# Side-chain swaps in a minibinder for a bacterial ABM domain protein

The target is an ABM domain-containing protein from bacteria.

Target sequence: MSQPYLQVIAHYHAQPGAQEQVGALLARLAEHTRTEPANLYYEYFQSGSDPCHFVILEKYRDMHGLDEHRQTAHFQAIGIGQIIPLLARREVESHMVTPDS

Starting binder sequence: SLISLEVAVEKAKEVAKRLRKYVEKKGVESKEAKESLQNLEHSVAYLADIPDSEDSRDQVKAIIMYLEVLRKLLGDDVVGEEPIEELELYLV

The two are predicted to dock like this:
Amino acid sequence: MSQPYLQVIAHYHAQPGAQEQVGALLARLAEHTRTEPANLYYEYFQSGSDPCHFVILEKYRDMHGLDEHRQTAHFQAIGIGQIIPLLARREVESHMVTPDS
Amino acid sequence: SLISLEVAVEKAKEVAKRLRKYVEKKGVESKEAKESLQNLEHSVAYLADIPDSEDSRDQVKAIIMYLEVLRKLLGDDVVGEEPIEELELYLV
Repeated sequence: MSQPYLQVIAHYHAQPGAQEQVGALLARLAEHTRTEPANLYYEYFQSGSDPCHFVILEKYRDMHGLDEHRQTAHFQAIGIGQIIPLLARREVESHMVTPDS
Repeated sequence: SLISLEVAVEKAKEVAKRLRKYVEKKGVESKEAKESLQNLEHSVAYLADIPDSEDSRDQVKAIIMYLEVLRKLLGDDVVGEEPIEELELYLV
């Protein structure tokens, strides 16, 4: 029986010219995020048609896991402190998934 | 909040400008200090372009973090506590 998980989908749109810096920062953030006990999956992808557009796919056991992620030193420093100020905009959504067993 | 987002932006801009002038005038060579100041400036510019929200509160927290780092690197007499205390009024 597969356990439910929280699927997070984030769209980061880098300001023009910031896409290489955002990509490098995302690589570092991903490396740290994967060490979190509640993180089940973390990958980021750069759009082939818009190099400023990144999609990040994250999975956590539940909302508590996402809340813990947002409180980590690496999310505060790399995510909030460095990546987000380099974005023109961002969209984030999440929803619980109950996998087929 | 005890101060508005507009006031928080004004105070953040004031301290960032003052620290930029200090770093340039003194020829500060610390890579960490220069990077922290640049990140501070990015956060202040972003804060000025967003509405009052959880995002703006997150950015003020990041700005305070950078000011604390810069205080340790440049000295209490350079950064002081006043800019941090003023910005904390937005988070109350």

Nothing here is measured in a lab: every structure and every outcome is a computed prediction.

## 1. Tyr46 to Leu

Introduced into the binder, Tyr46 to Leu gives a predicted affinity that is severely compromised. In the starting design, Tyr46 on helix 2 rests against the target's Ile84 and Pro85. With leucine, the binder has no reliable placement. Leucine is hydrophobic too, so the missing ingredient may be the broad aromatic ring, a good partner for proline. The starting design remains the parent, the sequence on which new swaps are made.

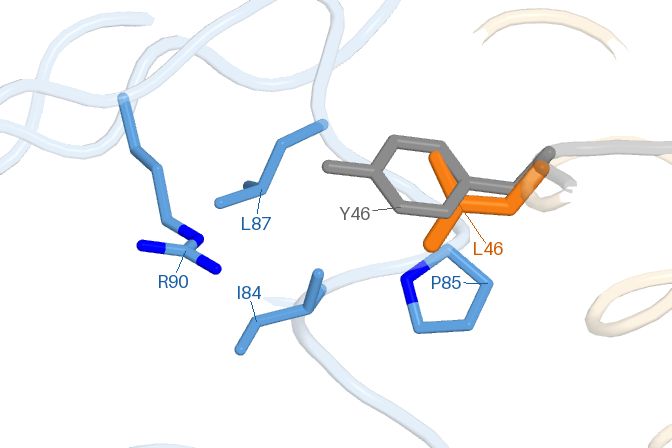
Tyr46 to Leu overlaid on the parent's pose, with the old side chain gray, the new one orange, and target Ile84, Pro85, Leu87 and Arg90 blue. Each close-up shows one of several predicted models, with close polar atoms joined by dashes; the text goes by what most predictions agree on, which may be fewer bonds.

## 2. Gln59 to Ile, Tyr66 to Asp

The prediction is that Gln59 to Ile with Tyr66 to Asp greatly weakens binding. Both original residues sit on binder helix 3 and hydrogen-bond to the target's backbone: Gln59 at Ile80, and Tyr66 at Gly81, which it also covers. Isoleucine's side chain cannot hydrogen-bond and aspartate has no ring, so either swap could explain why this candidate fails to dock convincingly. Neither is kept.

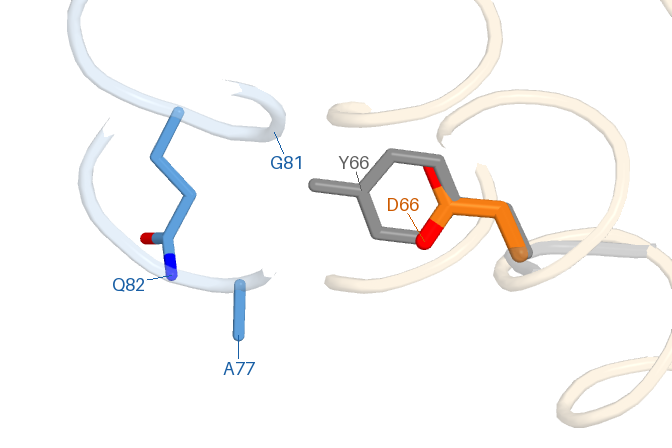
Tyr66 to Asp on the parent's pose, beside target Ala77, Gly81 and Gln82.

## 3. Glu14 to Lys, Ser56 to Asp, Gln59 to Met

Next to the parent, the candidate with Glu14 to Lys, Ser56 to Asp and Gln59 to Met is predicted to bind far worse. Its position on the target is uncertain. Of the replaced residues, only Gln59 has a steady contact, its bond to target Ile80. That loss may matter, but so may the two charge changes. The parent stays.

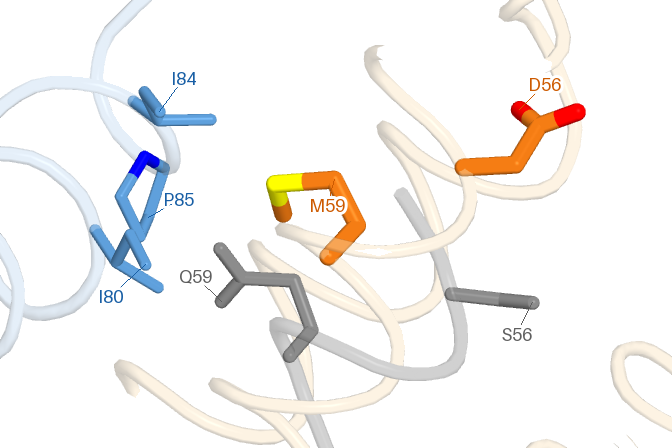
Gln59 to Met and Ser56 to Asp, with target Ile80, Ile84 and Pro85.

## 4. Asp55 to Lys

The Asp55 to Lys candidate, set against the parent, is modelled as a much weaker binder. Asp55, on binder helix 3, forms a salt bridge with the target's Arg90. Lysine would put two positive charges together, a plausible reason that no clear binding arrangement emerges. The swap is dropped.

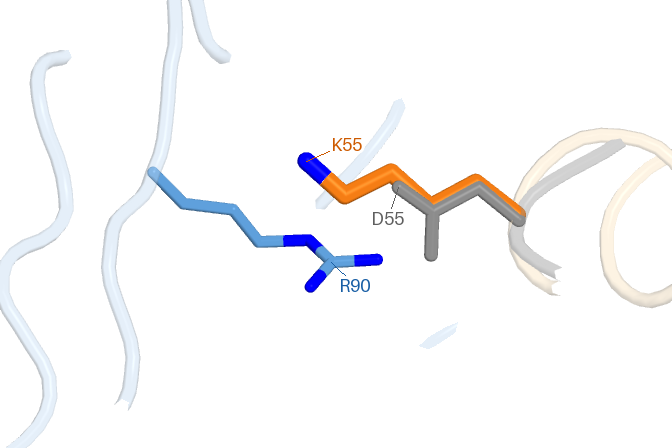
Asp55 to Lys on the parent's pose, beside target Arg90.

## 5. Asp55 to Glu

Placed in the binder, Asp55 to Glu sharply lowers the computed affinity. Glutamate retains the charge that pairs with target Arg90, yet the complex becomes uncertain. Its extra methylene may fit poorly, at least in this parent, which keeps its aspartate.

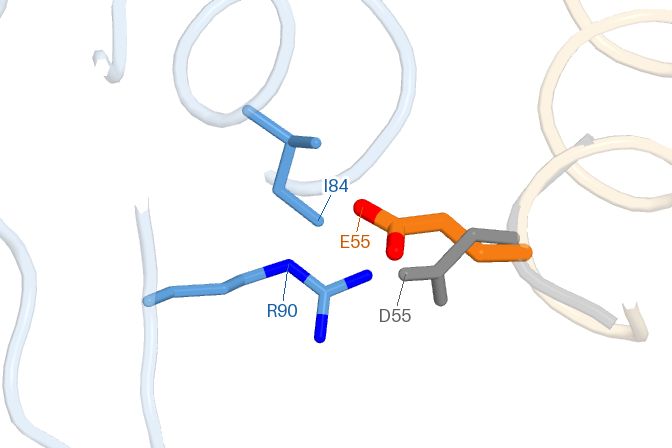
Asp55 to Glu on the parent's pose, with target Ile84 and Arg90.

## 6. His42 to Asn

The expectation is that His42 to Asn greatly strengthens binding. On binder helix 2, histidine leans against the target's Leu86, whereas the smaller asparagine only grazes Pro85 and Leu86. One helical turn away, binder Tyr46 gains a hydrogen bond to target Arg90. Removing bulk may let the helix settle more favorably. This candidate becomes the parent.

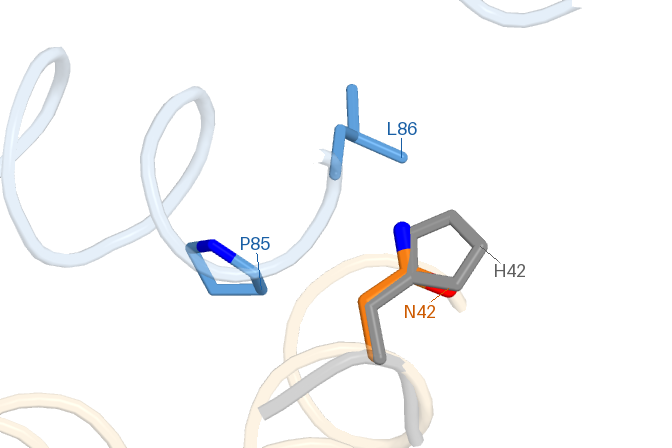
His42 to Asn, with target Pro85 and Leu86.

## 7. Asp58 to Tyr, Ala62 to Asp

Compared with the new parent, the candidate carrying Asp58 to Tyr and Ala62 to Asp is predicted to bind far worse. On binder helix 3, Asp58 lies against target Ile80, while Ala62 brushes Ile80 and Gly81. A bulky ring could crowd this spot, and a charge at 62 could be costly to bury. The candidate cannot be placed with confidence and is set aside.

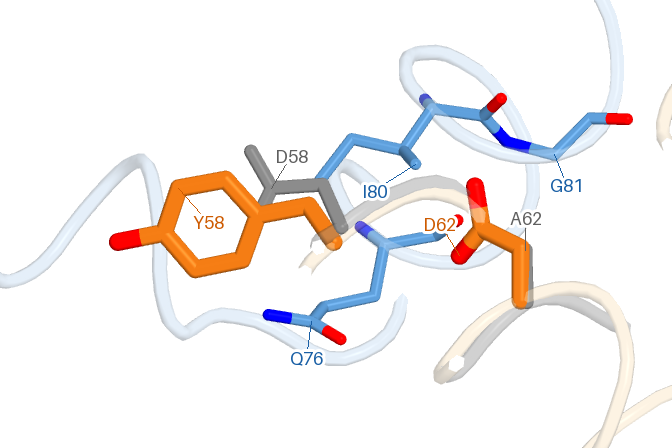
Asp58 to Tyr and Ala62 to Asp on the parent's pose, with target Gln76, Ile80 and Gly81.

## 8. Asn42 to Leu, Tyr46 to Gln, Tyr66 to Phe

With Asn42 to Leu, Tyr46 to Gln and Tyr66 to Phe, the candidate is a much weaker predicted binder than the parent. It has no dependable docking. Binder position 46 loses the tyrosine that meets target Ile84, Pro85 and Arg90, position 66 loses the hydroxyl that can bond to target Gly81, and position 42 turns hydrophobic. Any of these could contribute, and none carries forward.

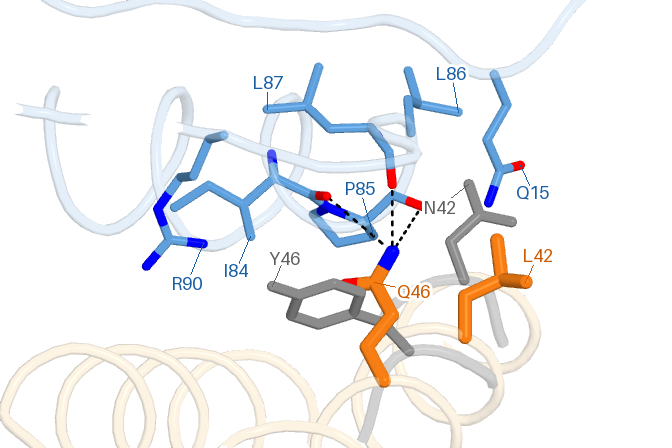
Tyr46 to Gln and Asn42 to Leu, with target Gln15, Ile84, Pro85, Leu86, Leu87 and Arg90.

## 9. Asp58 to Asn, Gln59 to Met

Introduced together, Asp58 to Asn and Gln59 to Met give a badly compromised predicted affinity. Both parent residues engage target Ile80. One swap removes a charge and the other removes the amide that bonds to the backbone there. Without a trustworthy complex, the contacts cannot say which matters more. The parent is unchanged.

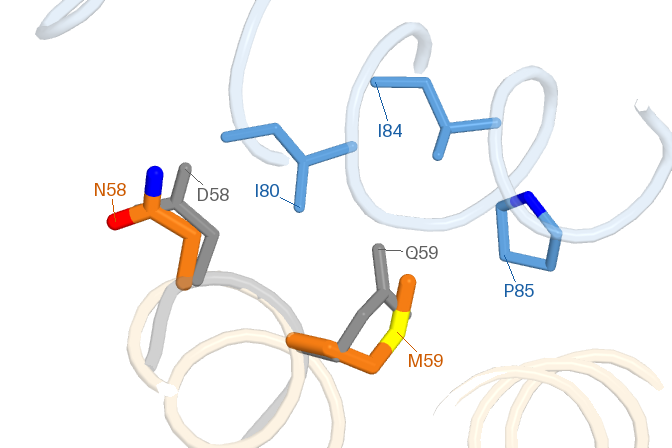
Gln59 to Met and Asp58 to Asn on the parent's pose, with target Ile80, Ile84 and Pro85.

## 10. Arg18 to Lys, Gln59 to Met, Tyr66 to Trp

The prediction is that Arg18 to Lys, Gln59 to Met and Tyr66 to Trp together strengthen binding. Binder Trp66 preserves both the contact and the backbone hydrogen bond at target Gly81, and its larger ring also reaches Gln82. Met59 trades a hydrogen bond for nonpolar contact with target Ile80, Ile84 and Pro85. Position 18, on helix 1, has no steady contact either way.

Elsewhere, binder Ala62 settles against target Ile80, while binder Tyr46 loses its bond to target Arg90. Tryptophan is a tempting explanation, since glycine leaves room for a wide ring, but no swap is isolated. All three enter the new parent.

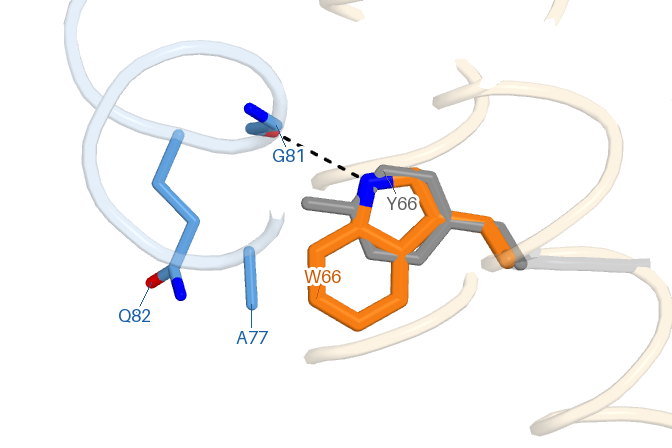
Tyr66 to Trp, with target Ala77, Gly81 and Gln82.

## 11. Glu10 to Lys, Asp49 to Arg, Asp55 to Glu

Next to this parent, the candidate with Glu10 to Lys, Asp49 to Arg and Asp55 to Glu is expected to bind about equally well. On binder helix 2, Arg49 hydrogen-bonds to the backbone of target Leu87, where Asp49 has no lasting contact. Position 10 stays out of the interface. Glu55 holds the salt bridge to target Arg90, so the penalty in candidate 5 seems to depend on context. The parent stays.

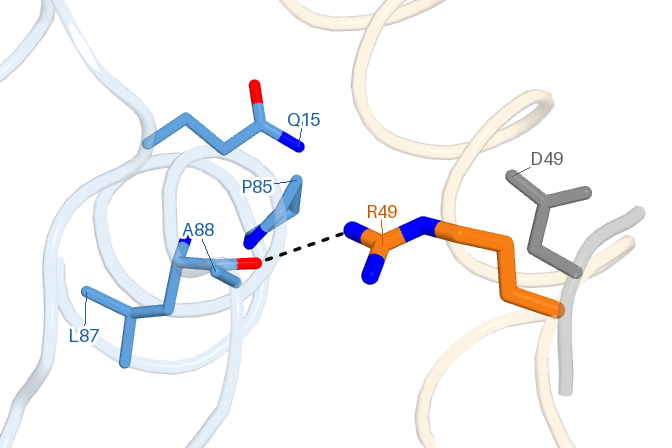
Asp49 to Arg, with target Gln15, Pro85, Leu87 and Ala88.

## 12. Ser43 to Asn, Asp55 to Glu

Set against the parent, the Ser43 to Asn and Asp55 to Glu candidate is computed to be a much weaker binder. Ser43, on binder helix 2, skims target Gly81 and Pro85, while asparagine presses against Gly81. The salt bridge to target Arg90 survives, so the contacts offer no obvious cause. Since candidate 11 tolerates Glu55, crowding at 43 is a reasonable suspicion. Both swaps are dropped.

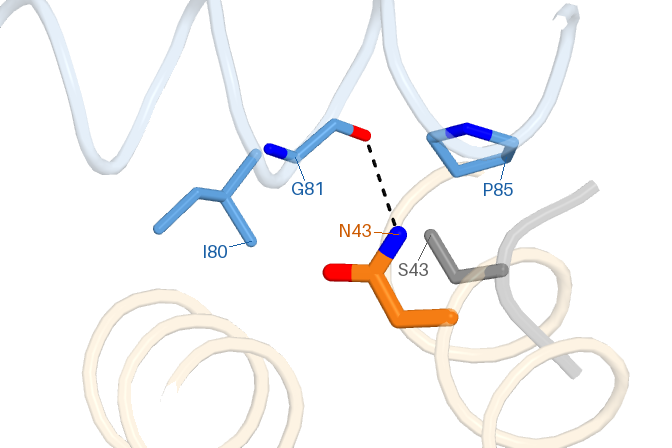
Ser43 to Asn, with target Ile80, Gly81 and Pro85.

## 13. Asp55 to Thr, Ala62 to Leu, Met65 to Phe

Built into the binder, Asp55 to Thr, Ala62 to Leu and Met65 to Phe cut the predicted affinity steeply. In the parent, these helix 3 residues meet target Arg90, Ile80 and Ala77 respectively. The candidate finds no convincing fit, perhaps because it gives up the salt bridge while adding bulk where the helices already touch. It goes no further.

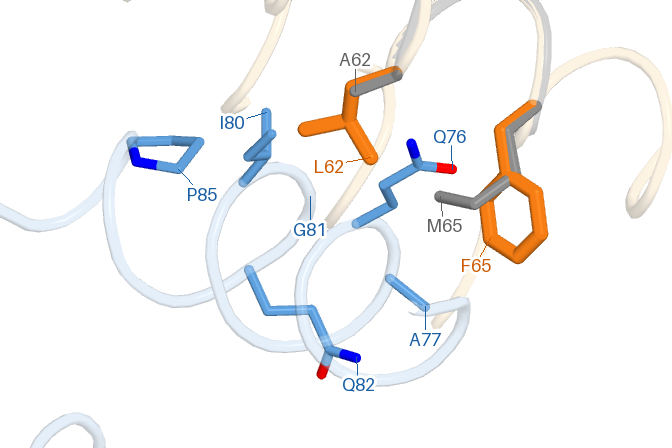
Ala62 to Leu and Met65 to Phe on the parent's pose, with target Gln76, Ala77, Ile80, Gly81, Gln82 and Pro85.

## 14. Trp66 to Arg

The expectation is that Trp66 to Arg greatly weakens binding. Arginine loses the backbone bond to target Gly81 and makes only glancing contact with Gly81 and Pro85. The binder shifts: its Tyr46 leaves target Ile84 and Pro85 for Ala88, Arg89 and the backbone of Arg90, and its Met59 loses target Ile80. A rigid ring at 66 appears to hold the binder in register as a flexible, charged chain does not. Trp66 stays.

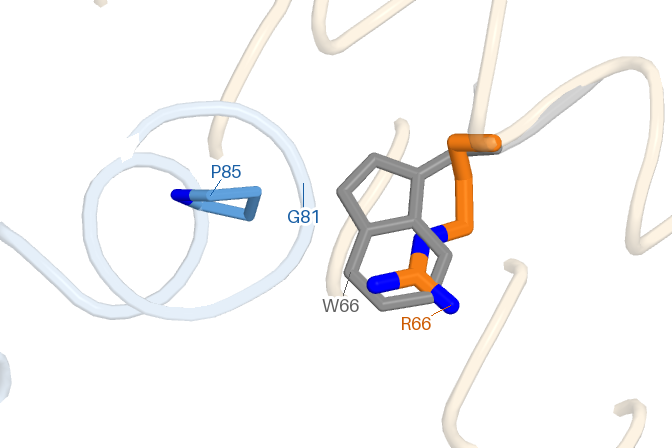
Trp66 to Arg with the parent laid onto the new pose, beside target Gly81 and Pro85.

## 15. Asp55 to Glu, Pro83 to Asp, Glu88 to Lys

Beside the parent, the candidate with Asp55 to Glu, Pro83 to Asp and Glu88 to Lys is predicted to bind about as well. Binder positions 83 and 88, on helix 4, make no steady target contact before or after, and Glu55 again pairs with target Arg90. This adds to the suspicion that Asn43 is the trouble in candidate 12. The parent is retained.

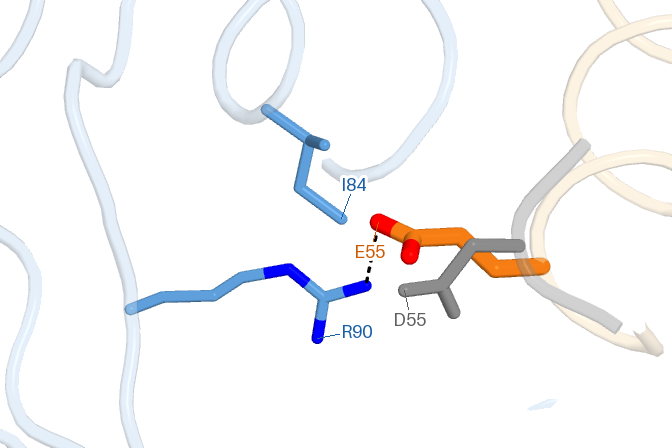
Asp55 to Glu, with target Ile84 and Arg90.

## 16. Tyr46 to Phe, Asp55 to Thr, Asp58 to Glu

The candidate combining Tyr46 to Phe, Asp55 to Thr and Asp58 to Glu is modelled as a far weaker binder than the parent. Phe46 still covers target Ile84 and Pro85, and Glu58 still meets target Ile80. Thr55 replaces the salt bridge to target Arg90 with a hydrogen bond. The lost charge pairing may be responsible, though the missing hydroxyl at 46 and longer chain at 58 cannot be excluded. None is kept.

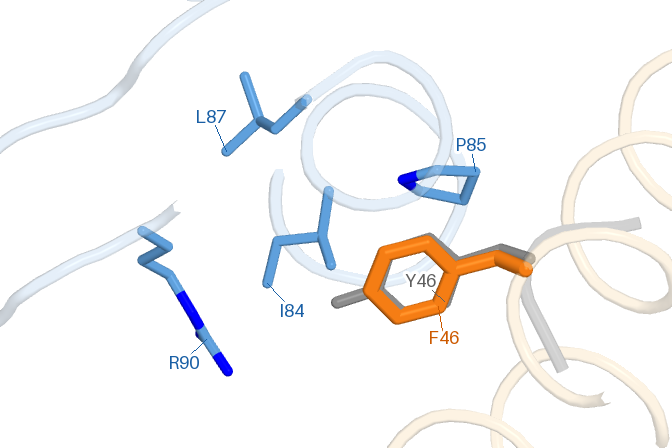
Tyr46 to Phe, with target Ile84, Pro85, Leu87 and Arg90.

## 17. Tyr46 to Ile

On its own, Tyr46 to Ile gives a greatly reduced predicted affinity. The ring over target Ile84 and Pro85 is gone, and the binder's placement becomes unreliable. As with leucine, hydrophobicity alone seems a poor substitute for tyrosine's flat face and reach. The parent keeps Tyr46.

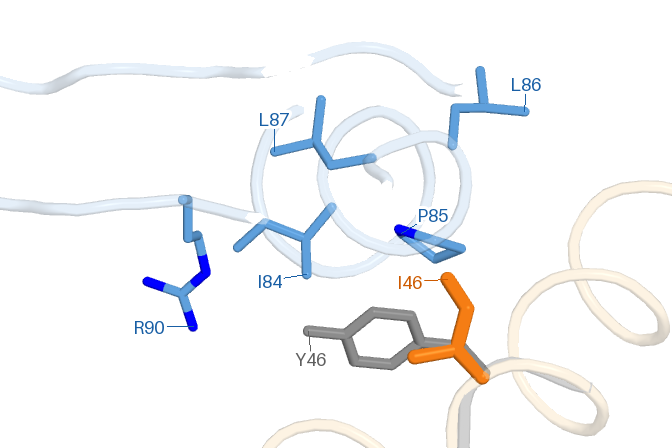
Tyr46 to Ile on the parent's pose, with target Ile84, Pro85, Leu86, Leu87 and Arg90.

## 18. Asp49 to Arg, Met59 to Gln

The prediction is that Asp49 to Arg with Met59 to Gln strengthens binding. Where Asp49 has no steady partner, the long arginine hydrogen-bonds to the target backbone at Pro85 and Leu87. Gln59 gives up methionine's nonpolar contacts and restores the bond to the backbone of target Ile80. Arg49 brings no net gain alongside the other swaps of candidate 11, so the credit here stays with the pair. Both are kept.

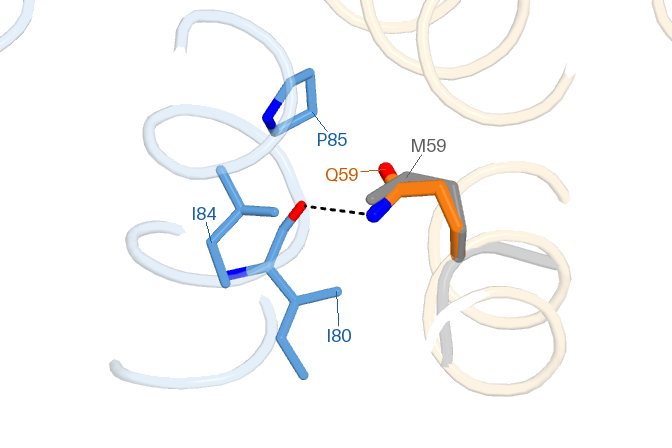
Met59 to Gln, with target Ile80, Ile84 and Pro85.

## The resulting design

Candidate 18 is the best of the series, with predicted binding far better than the start. It differs from the starting binder by Arg18 to Lys, His42 to Asn, Asp49 to Arg and Tyr66 to Trp.

Final binder sequence: SLISLEVAVEKAKEVAKKLRKYVEKKGVESKEAKESLQNLENSVAYLARIPDSEDSRDQVKAIIMWLEVLRKLLGDDVVGEEPIEELELYLV

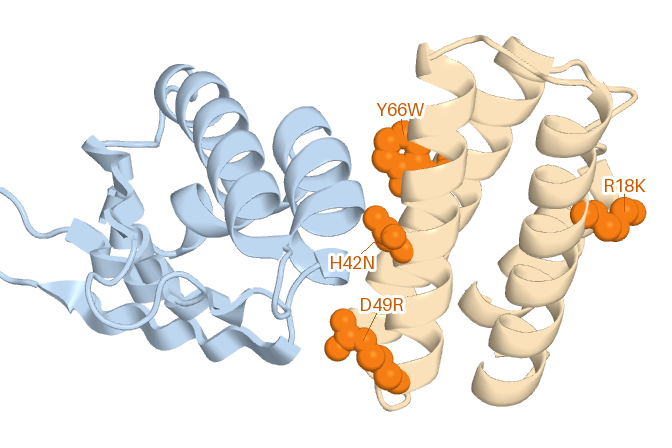
The whole final complex, with the target pale blue, the binder pale orange, and side chains that differ from the start as orange spheres.

## What this target wants from a binder

The predictions favor binder helices 2 and 3 lying against the target from Ala77 to Arg90, anchored by two aromatic residues. Tyr46 covers target Ile84 and Pro85 and, in the final design, hydrogen-bonds to Arg90. Trp66 lies over target Gly81 and Gln82 while bonding to the Gly81 backbone.

Around these rings, the favored side chains are polar: Arg49 for the target backbone at Pro85 and Leu87, Gln59 for the backbone at Ile80, and an acid at 55 for target Arg90. Aspartate is the safer acid, since glutamate is tolerated only in some backgrounds, as is methionine at 59. Binder Asp58 and Ala62 against target Ile80, Met65 against target Ala77, and Asn39 against target Gln82 complete the surface. At binder position 42, asparagine fares much better than histidine.

The predictions argue most directly against leucine or isoleucine at 46, lysine at 55 and arginine at 66. With less certainty, because the swaps come in groups, they also discourage a neutral residue at 55 and anything larger than serine at 43 or alanine at 62.